# A nanobody against an XRE family transcriptional regulator

The target was a DNA-binding XRE family transcriptional regulator from Micrococcales.

Target sequence: MTPQDDAPTTRKPALWRELVGEQLRGRRESRDESLRSVAKRAGVSPQYLSEVERGIKEPSSEILAAIGASLDASLLDLTAGVARRLHGDAVAARRGEYRLAA

Starting nanobody, numbered sequentially along the chain: QVQLVESGGGLAQAGGSLRLSCAASGRIDSNYVMAWFRQPPGKEREFVAAGSWTLGITYYADSVKGRFTISRDNAKNTVYLQMNSLKPEDTAVYYCAANRRYSFKKGEDYDYWGQGTQVTVSS

Here is the predicted structure of the unmutated complex.
Amino acid sequence: MTPQDDAPTTRKPALWRELVGEQLRGRRESRDESLRSVAKRAGVSPQYLSEVERGIKEPSSEILAAIGASLDASLLDLTAGVARRLHGDAVAARRGEYRLAA
Amino acid sequence: QVQLVESGGGLAQAGGSLRLSCAASGRIDSNYVMAWFRQPPGKEREFVAAGSWTLGITYYADSVKGRFTISRDNAKNTVYLQMNSLKPEDTAVYYCAANRRYSFKKGEDYDYWGQGTQVTVSS
Repeated sequence: MTPQDDAPTTRKPALWRELVGEQLRGRRESRDESLRSVAKRAGVSPQYLSEVERGIKEPSSEILAAIGASLDASLLDLTAGVARRLHGDAVAARRGEYRLAA
Repeated sequence: QVQLVESGGGLAQAGGSLRLSCAASGRIDSNYVMAWFRQPPGKEREFVAAGSWTLGITYYADSVKGRFTISRDNAKNTVYLQMNSLKPEDTAVYYCAANRRYSFKKGEDYDYWGQGTQVTVSS
């Protein structure tokens, strides 16, 4: 049985580095590309990219731009994606149909 | 309990069109990747199309590119598959699926599945 991320717990505030990391990971996963491949194009280590994607590290603006470029994602693409994520969360909360897991 | 319900399947002539719908419960919000898979008679289930409206990305299997379009109505929490220029090879049970890990093509990464709707395309 696979646990769901939406278990009934209080909502945890999302940090910017977590939201932008999710965007980067989602874009890499949608392209079916490895951490190694993307990290090489972006000029970072695969370990560092993994930490950025998980929201553990906050990259400089220059590093974020390099990772984004390797995924064909501009700053506009990334920020719009974060906004869409937050909008989706807000809609779900207004409907009262589920709780997000922390 | 049922979280995804497909509809819109049926019989079509080759060259025709059908539009499939997948109504999602509120537990499956707009932050989920939504996808269509199909299982042709006697064959393994295969990927058709997926979209992430959080990422703003859609992705299609080569066999359906240019003919099929995935879309979403967030107000209705419903995903559609517009199927144009249908071929007999498109005959299959079509399944809607959802996941929250941004996986597109791998069926084993999908946590929610509908019951399926039959599409039959005759010559």

All structures here were modelled, and every statement about binding is a prediction drawn from them, not a measurement.

## CDR3 and the neighbouring loops

The first variant, F104T in CDR3, scored below the starting design. The binder's F104 had rested against target S30, whereas threonine only grazed target E29. The pose shifted, and although binder Y59 and Y102 gained some packing, Y102 lost its hydrogen bond to target E22 and binder K105 its salt bridge to target D32. The phenyl ring may have helped to hold the loop in place.

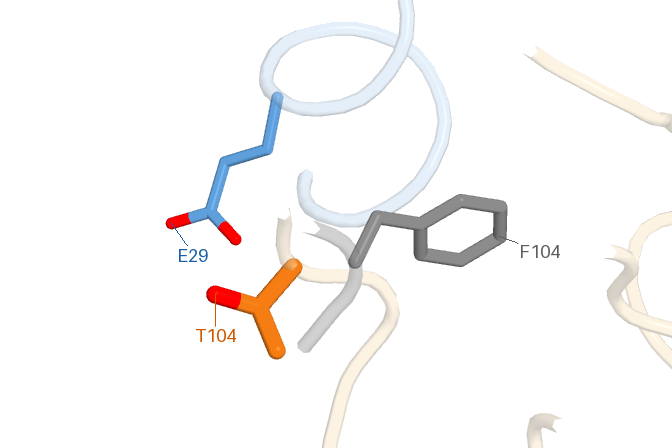
F104T near target E29, with the old binder laid onto the new pose; in close-ups the old side chain is gray, the new one orange and target residues blue. Throughout, dashed lines are the polar contacts of just the one model drawn; the text counts only contacts that most of the models share.

The combination of N31D, L55E and F104Y was predicted to impair binding. In a different pose, binder D31 had no steady contact, where N31 had touched target R85 and hydrogen-bonded to target D89. Binder E55 formed salt bridges with target R84 and R85, replacing leucine's packing against target Q23 and G26 and its backbone hydrogen bonds to target R27 and R84. Binder Y104 merely brushed target R85. The new charge pairs did not rescue the variant, though no single mutation could be blamed.

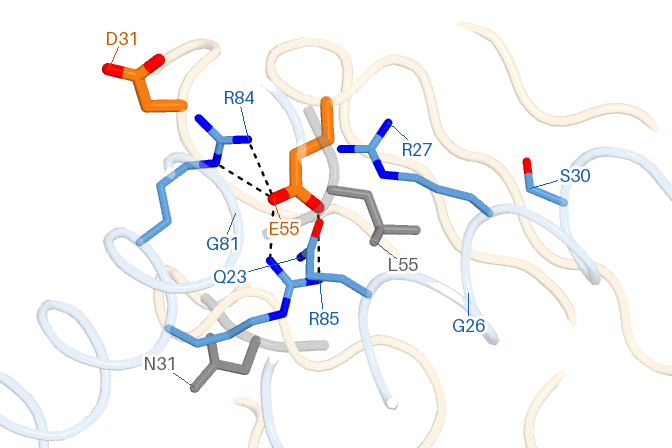
L55E and N31D, with target residues including Q23, G26, R84 and R85.

With S30K, L55V and D111R, the design ranked far lower, and it could not be placed reliably on the target. Binder S30 had only skimmed target G88, and binder D111 had no steady partner. That left the well-engaged L55 as a natural suspect, but its effect was not isolated.

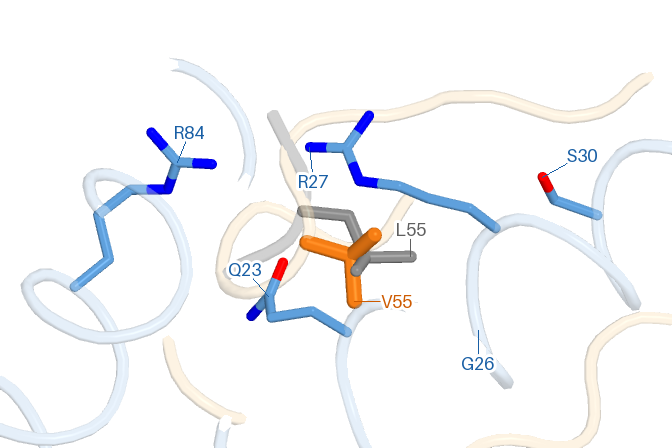
L55V with target Q23, G26, R27, S30 and R84.

A variant carrying R27Y, I57S and F104L scored far below the starting design, again without a trustworthy pose. It removed the arginine through which binder position 27 had paired with target D6, and it shrank binder I57, which had lightly touched target R27 and S30. It also took away the binder's ring at 104. Any of these changes could have contributed.

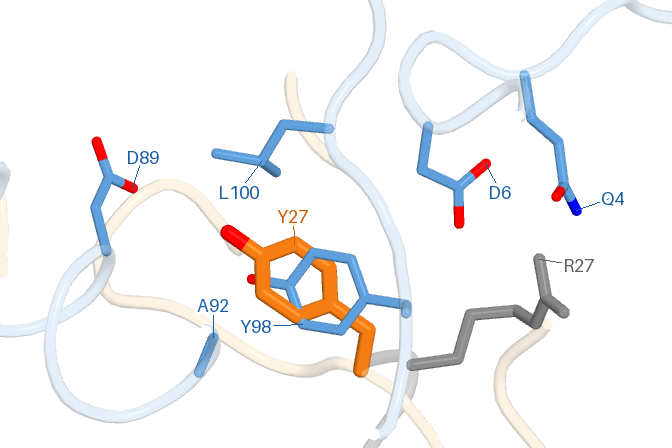
R27Y laid onto the earlier design's pose, with target residues including D6, D89 and Y98.

Y102R was expected to reduce affinity sharply. The binder's tyrosine had hydrogen-bonded to target E22 while lying against E22 and G26, but with arginine no dependable pose emerged. A positive charge might seem a good match for glutamate, yet a flexible arginine probably could not replace a flat ring with a well-placed hydroxyl. The starting design remained the running best.

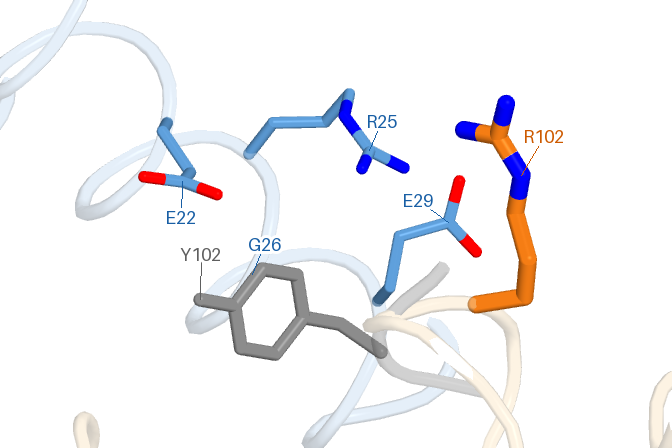
Y102R laid onto the earlier design's pose, with target E22, R25, G26 and E29.

## The CDR2 contact surface

Y59N improved the modelled interface and became the running best. Binder Y59 had made no steady contact, whereas asparagine hydrogen-bonded to the backbone of target S30. The shorter side chain apparently fitted this spot well enough to engage the target's helix.

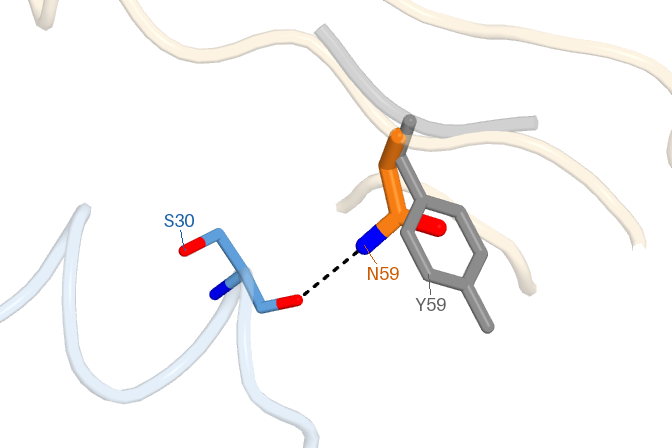
Y59N beside target S30.

T54Y ranked far lower than the new running best. Binder T54 had touched target R85 and made a backbone hydrogen bond to target R84. Tyrosine kept the R85 contact, but the backbone bond moved to target Q23. CDR3 also lost the backbone bond from R101 to target R25, the packing of Y102 against target E22, and the salt bridge from K105 to target D32. The ring was probably too bulky to let both loops settle.

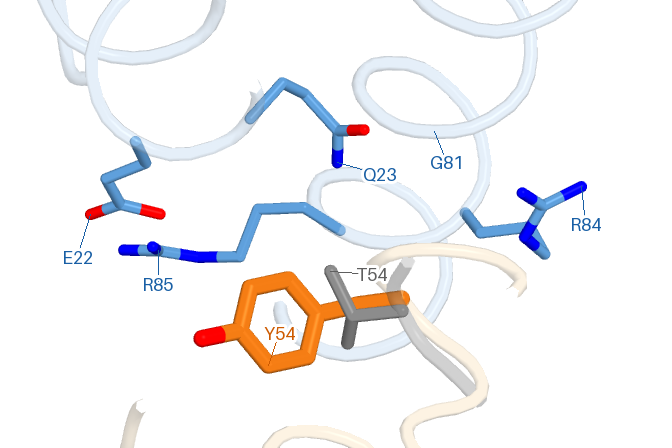
T54Y with target E22, Q23, G81, R84 and R85.

Under W53G, T54S and G107T together, the modelled interface deteriorated greatly. Binder positions 53 and 54 kept their backbone hydrogen bonds to target R84, and S54 lay against both R84 and R85. Binder position 107 had no steady contact before or after. The pose shifted and binder N31 reached target G88, but these contacts did not explain the drop. Exchanging tryptophan for flexible glycine may have loosened the loop, although that mutation was never tried alone.

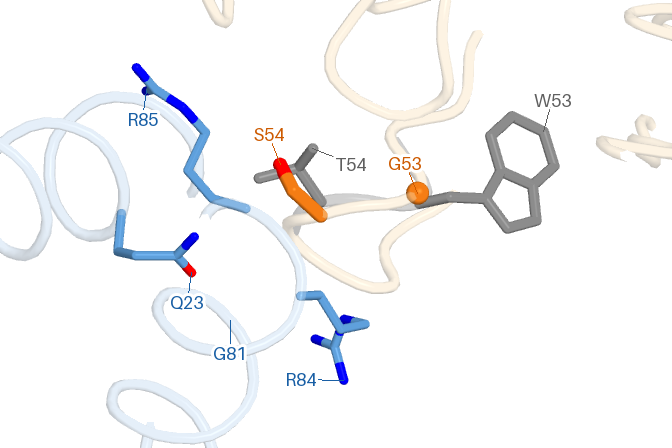
T54S and W53G with target Q23, G81, R84 and R85.

## CDR1 and the edges of the interface

S30R was predicted to improve binding and joined Y59N in the running best. Where binder S30 had scarcely reached target G88, arginine stretched across G88 and V91, and binder N31 also settled against G88. The added packing, which suits arginine's long aliphatic stem, seemed to outweigh both the nearby like charge of target R95 and the loss of the salt bridge between binder K105 and target D32.

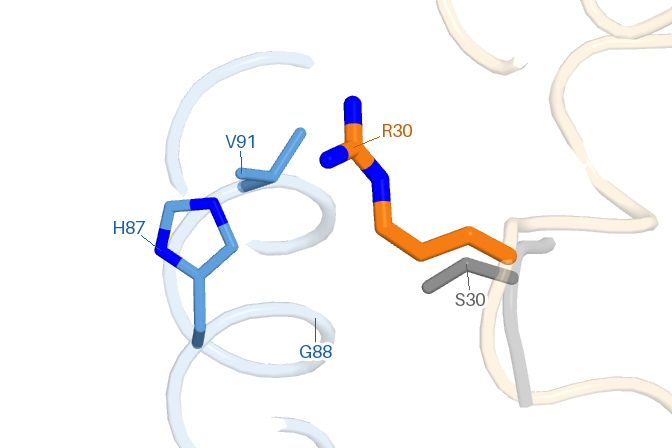
S30R with target H87, G88 and V91.

The variant with R27D, G107T and D109G scored above the running best, and all three mutations were carried forward. None of these binder positions had a steady target contact before or after, since binder R27 no longer held its initial salt bridge to target D6. Direct contacts therefore did not explain the gain. Loop shape or longer-range electrostatics may have mattered, and the credit belonged to the set as a whole.

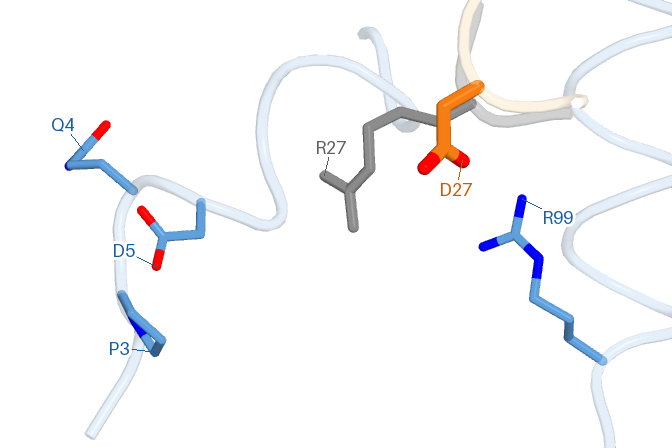
R27D with target P3, Q4, D5 and R99.

## Side chains across the three loops

Y102N was expected to reduce affinity. The binder's asparagine still touched target G26 but lost both the hydrogen bond and the packing that tyrosine had made with target E22. Although an amide can donate hydrogen bonds, this one was probably too short to bridge the gap.

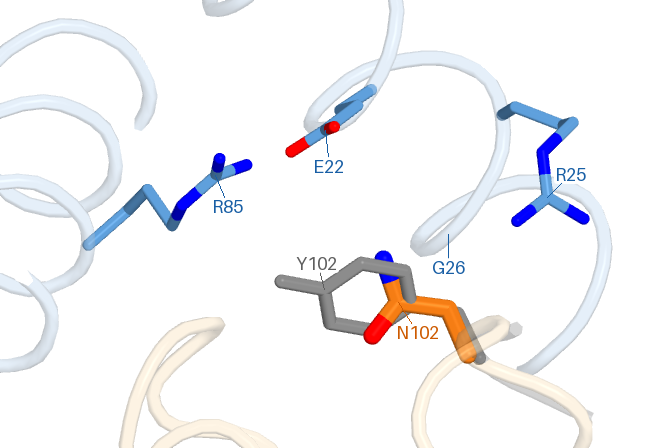
Y102N with target E22, R25, G26 and R85.

G26D in CDR1 ranked about level with the running best and was not kept. Binder G26 had grazed target R95, and aspartate brushed both R95 and R99 without forming a salt bridge. Opposite charges in such loose contact apparently added little.

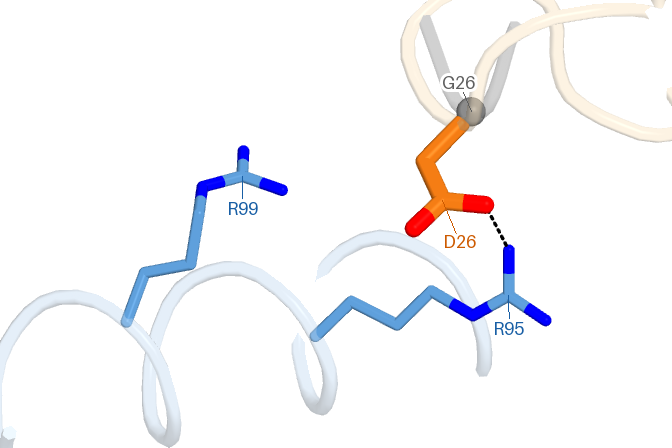
G26D near target R95 and R99.

N59L left the modelled interface essentially unchanged in quality, so asparagine stayed. Leucine traded the hydrogen bond to the backbone of target S30 for packing against the same residue. Binder F104 gained contact with target E29, while binder R30 lost contact with target V91. Because both asparagine and leucine engaged the target where tyrosine had not, moderate size may have mattered more here than polarity.

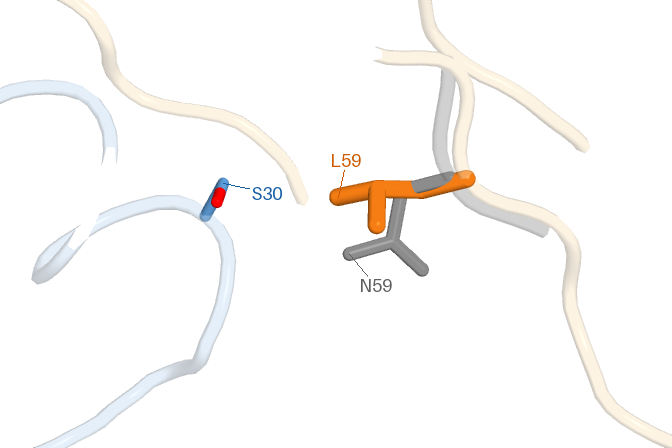
N59L beside target S30.

## The patch around target E22, Q23 and G26

L55F scored below the running best. The binder's phenylalanine kept leucine's packing against target Q23 and G26 and its backbone bonds to target R27 and R84, and it added packing against R27. Binder I28 gained a backbone bond to target R95, and binder D29 met target A92. However, binder Y102 lost its hydrogen bond to target E22 and its contact with target G26. The larger ring may have improved its own contacts at the tyrosine's expense.

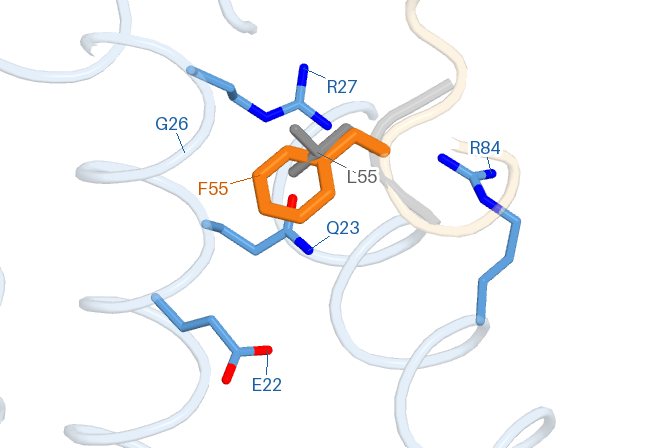
L55F with target E22, Q23, G26, R27 and R84.

L55D was predicted to impair binding severely, and no credible pose was found. Target R27 and R84 might appear to invite an acid, but the binder's leucine had bonded to them through backbone interactions while covering target Q23 and G26. Aspartate offered little nonpolar surface and would probably have been costly to strip of water there.

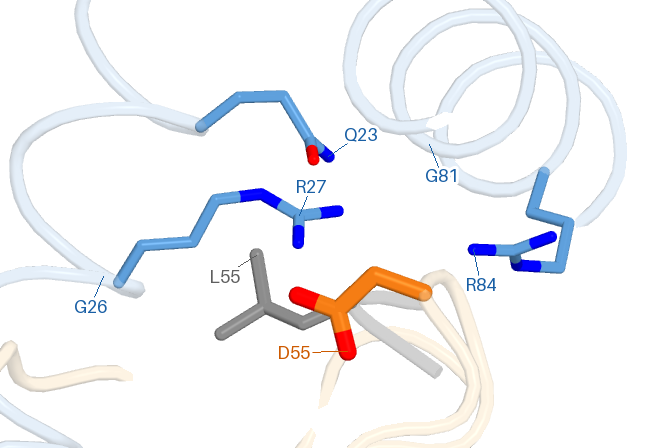
L55D laid onto the earlier design's pose, with target Q23, G26, R27, G81 and R84.

Y102W ranked lower than the running best. The binder's tryptophan still lay against target E22, and binder K105 gained packing with target D32, but the hydrogen bond to E22 and the contact with target G26 were gone. Taken with the arginine and asparagine variants, this suggested that the site depended on tyrosine's particular shape and hydroxyl position.

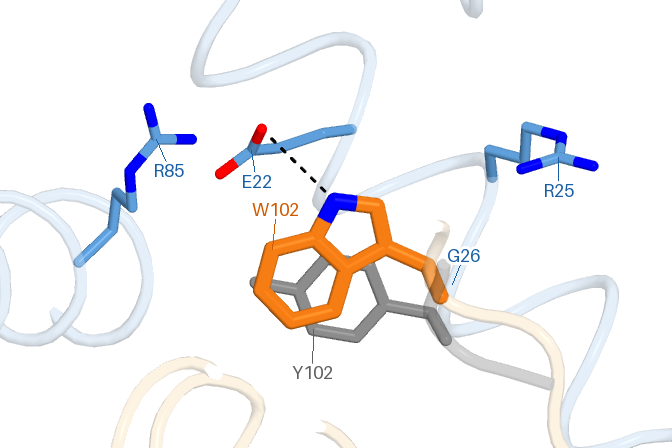
Y102W with target E22, R25, G26 and R85.

## The assembled interface

The best design overall carried R27D, S30R, Y59N, G107T and D109G. It ranked far higher than the starting nanobody, and its interface was predicted with confidence.

Final sequence: QVQLVESGGGLAQAGGSLRLSCAASGDIDRNYVMAWFRQPPGKEREFVAAGSWTLGITNYADSVKGRFTISRDNAKNTVYLQMNSLKPEDTAVYYCAANRRYSFKKTEGYDYWGQGTQVTVSS

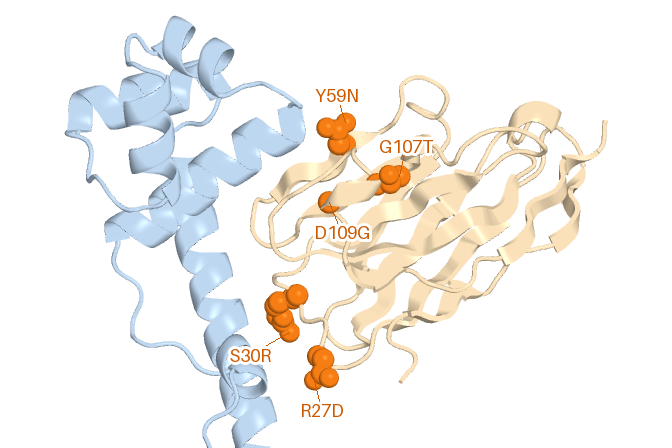
The whole final complex, with the target pale blue, the binder pale orange and side chains that differ from the start as orange spheres.

The predictions favored a binder spanning two helical stretches of the target, E22 to S30 and G81 to R95. On the first, they favored tyrosine at binder 102 to hydrogen-bond with E22 and cover G26, leucine at 55 against Q23 and G26, and phenylalanine at 104 against target S30. A medium-sized residue suited binder 59, with asparagine and leucine about equal. Binder I57 added packing against target R27 and S30, and binder R101 made a backbone bond to R25.

On the second stretch, the models favored keeping the backbone bonds from binder W53, T54 and L55 to target R84, with a compact side chain at 54. A long arginine suited binder 30, where it finally lay along target H87, G88 and V91 and hydrogen-bonded to H87. Binder N31 supplied a hydrogen bond to target D89.

The predictions argued against aromatic bulk at binder 54 or 55, an acid at 55, threonine at 104, and any of the tested replacements for Y102. Charges that merely looked complementary to nearby target residues were less well rewarded than side chains that fitted the helical surface without disturbing the neighbouring loops.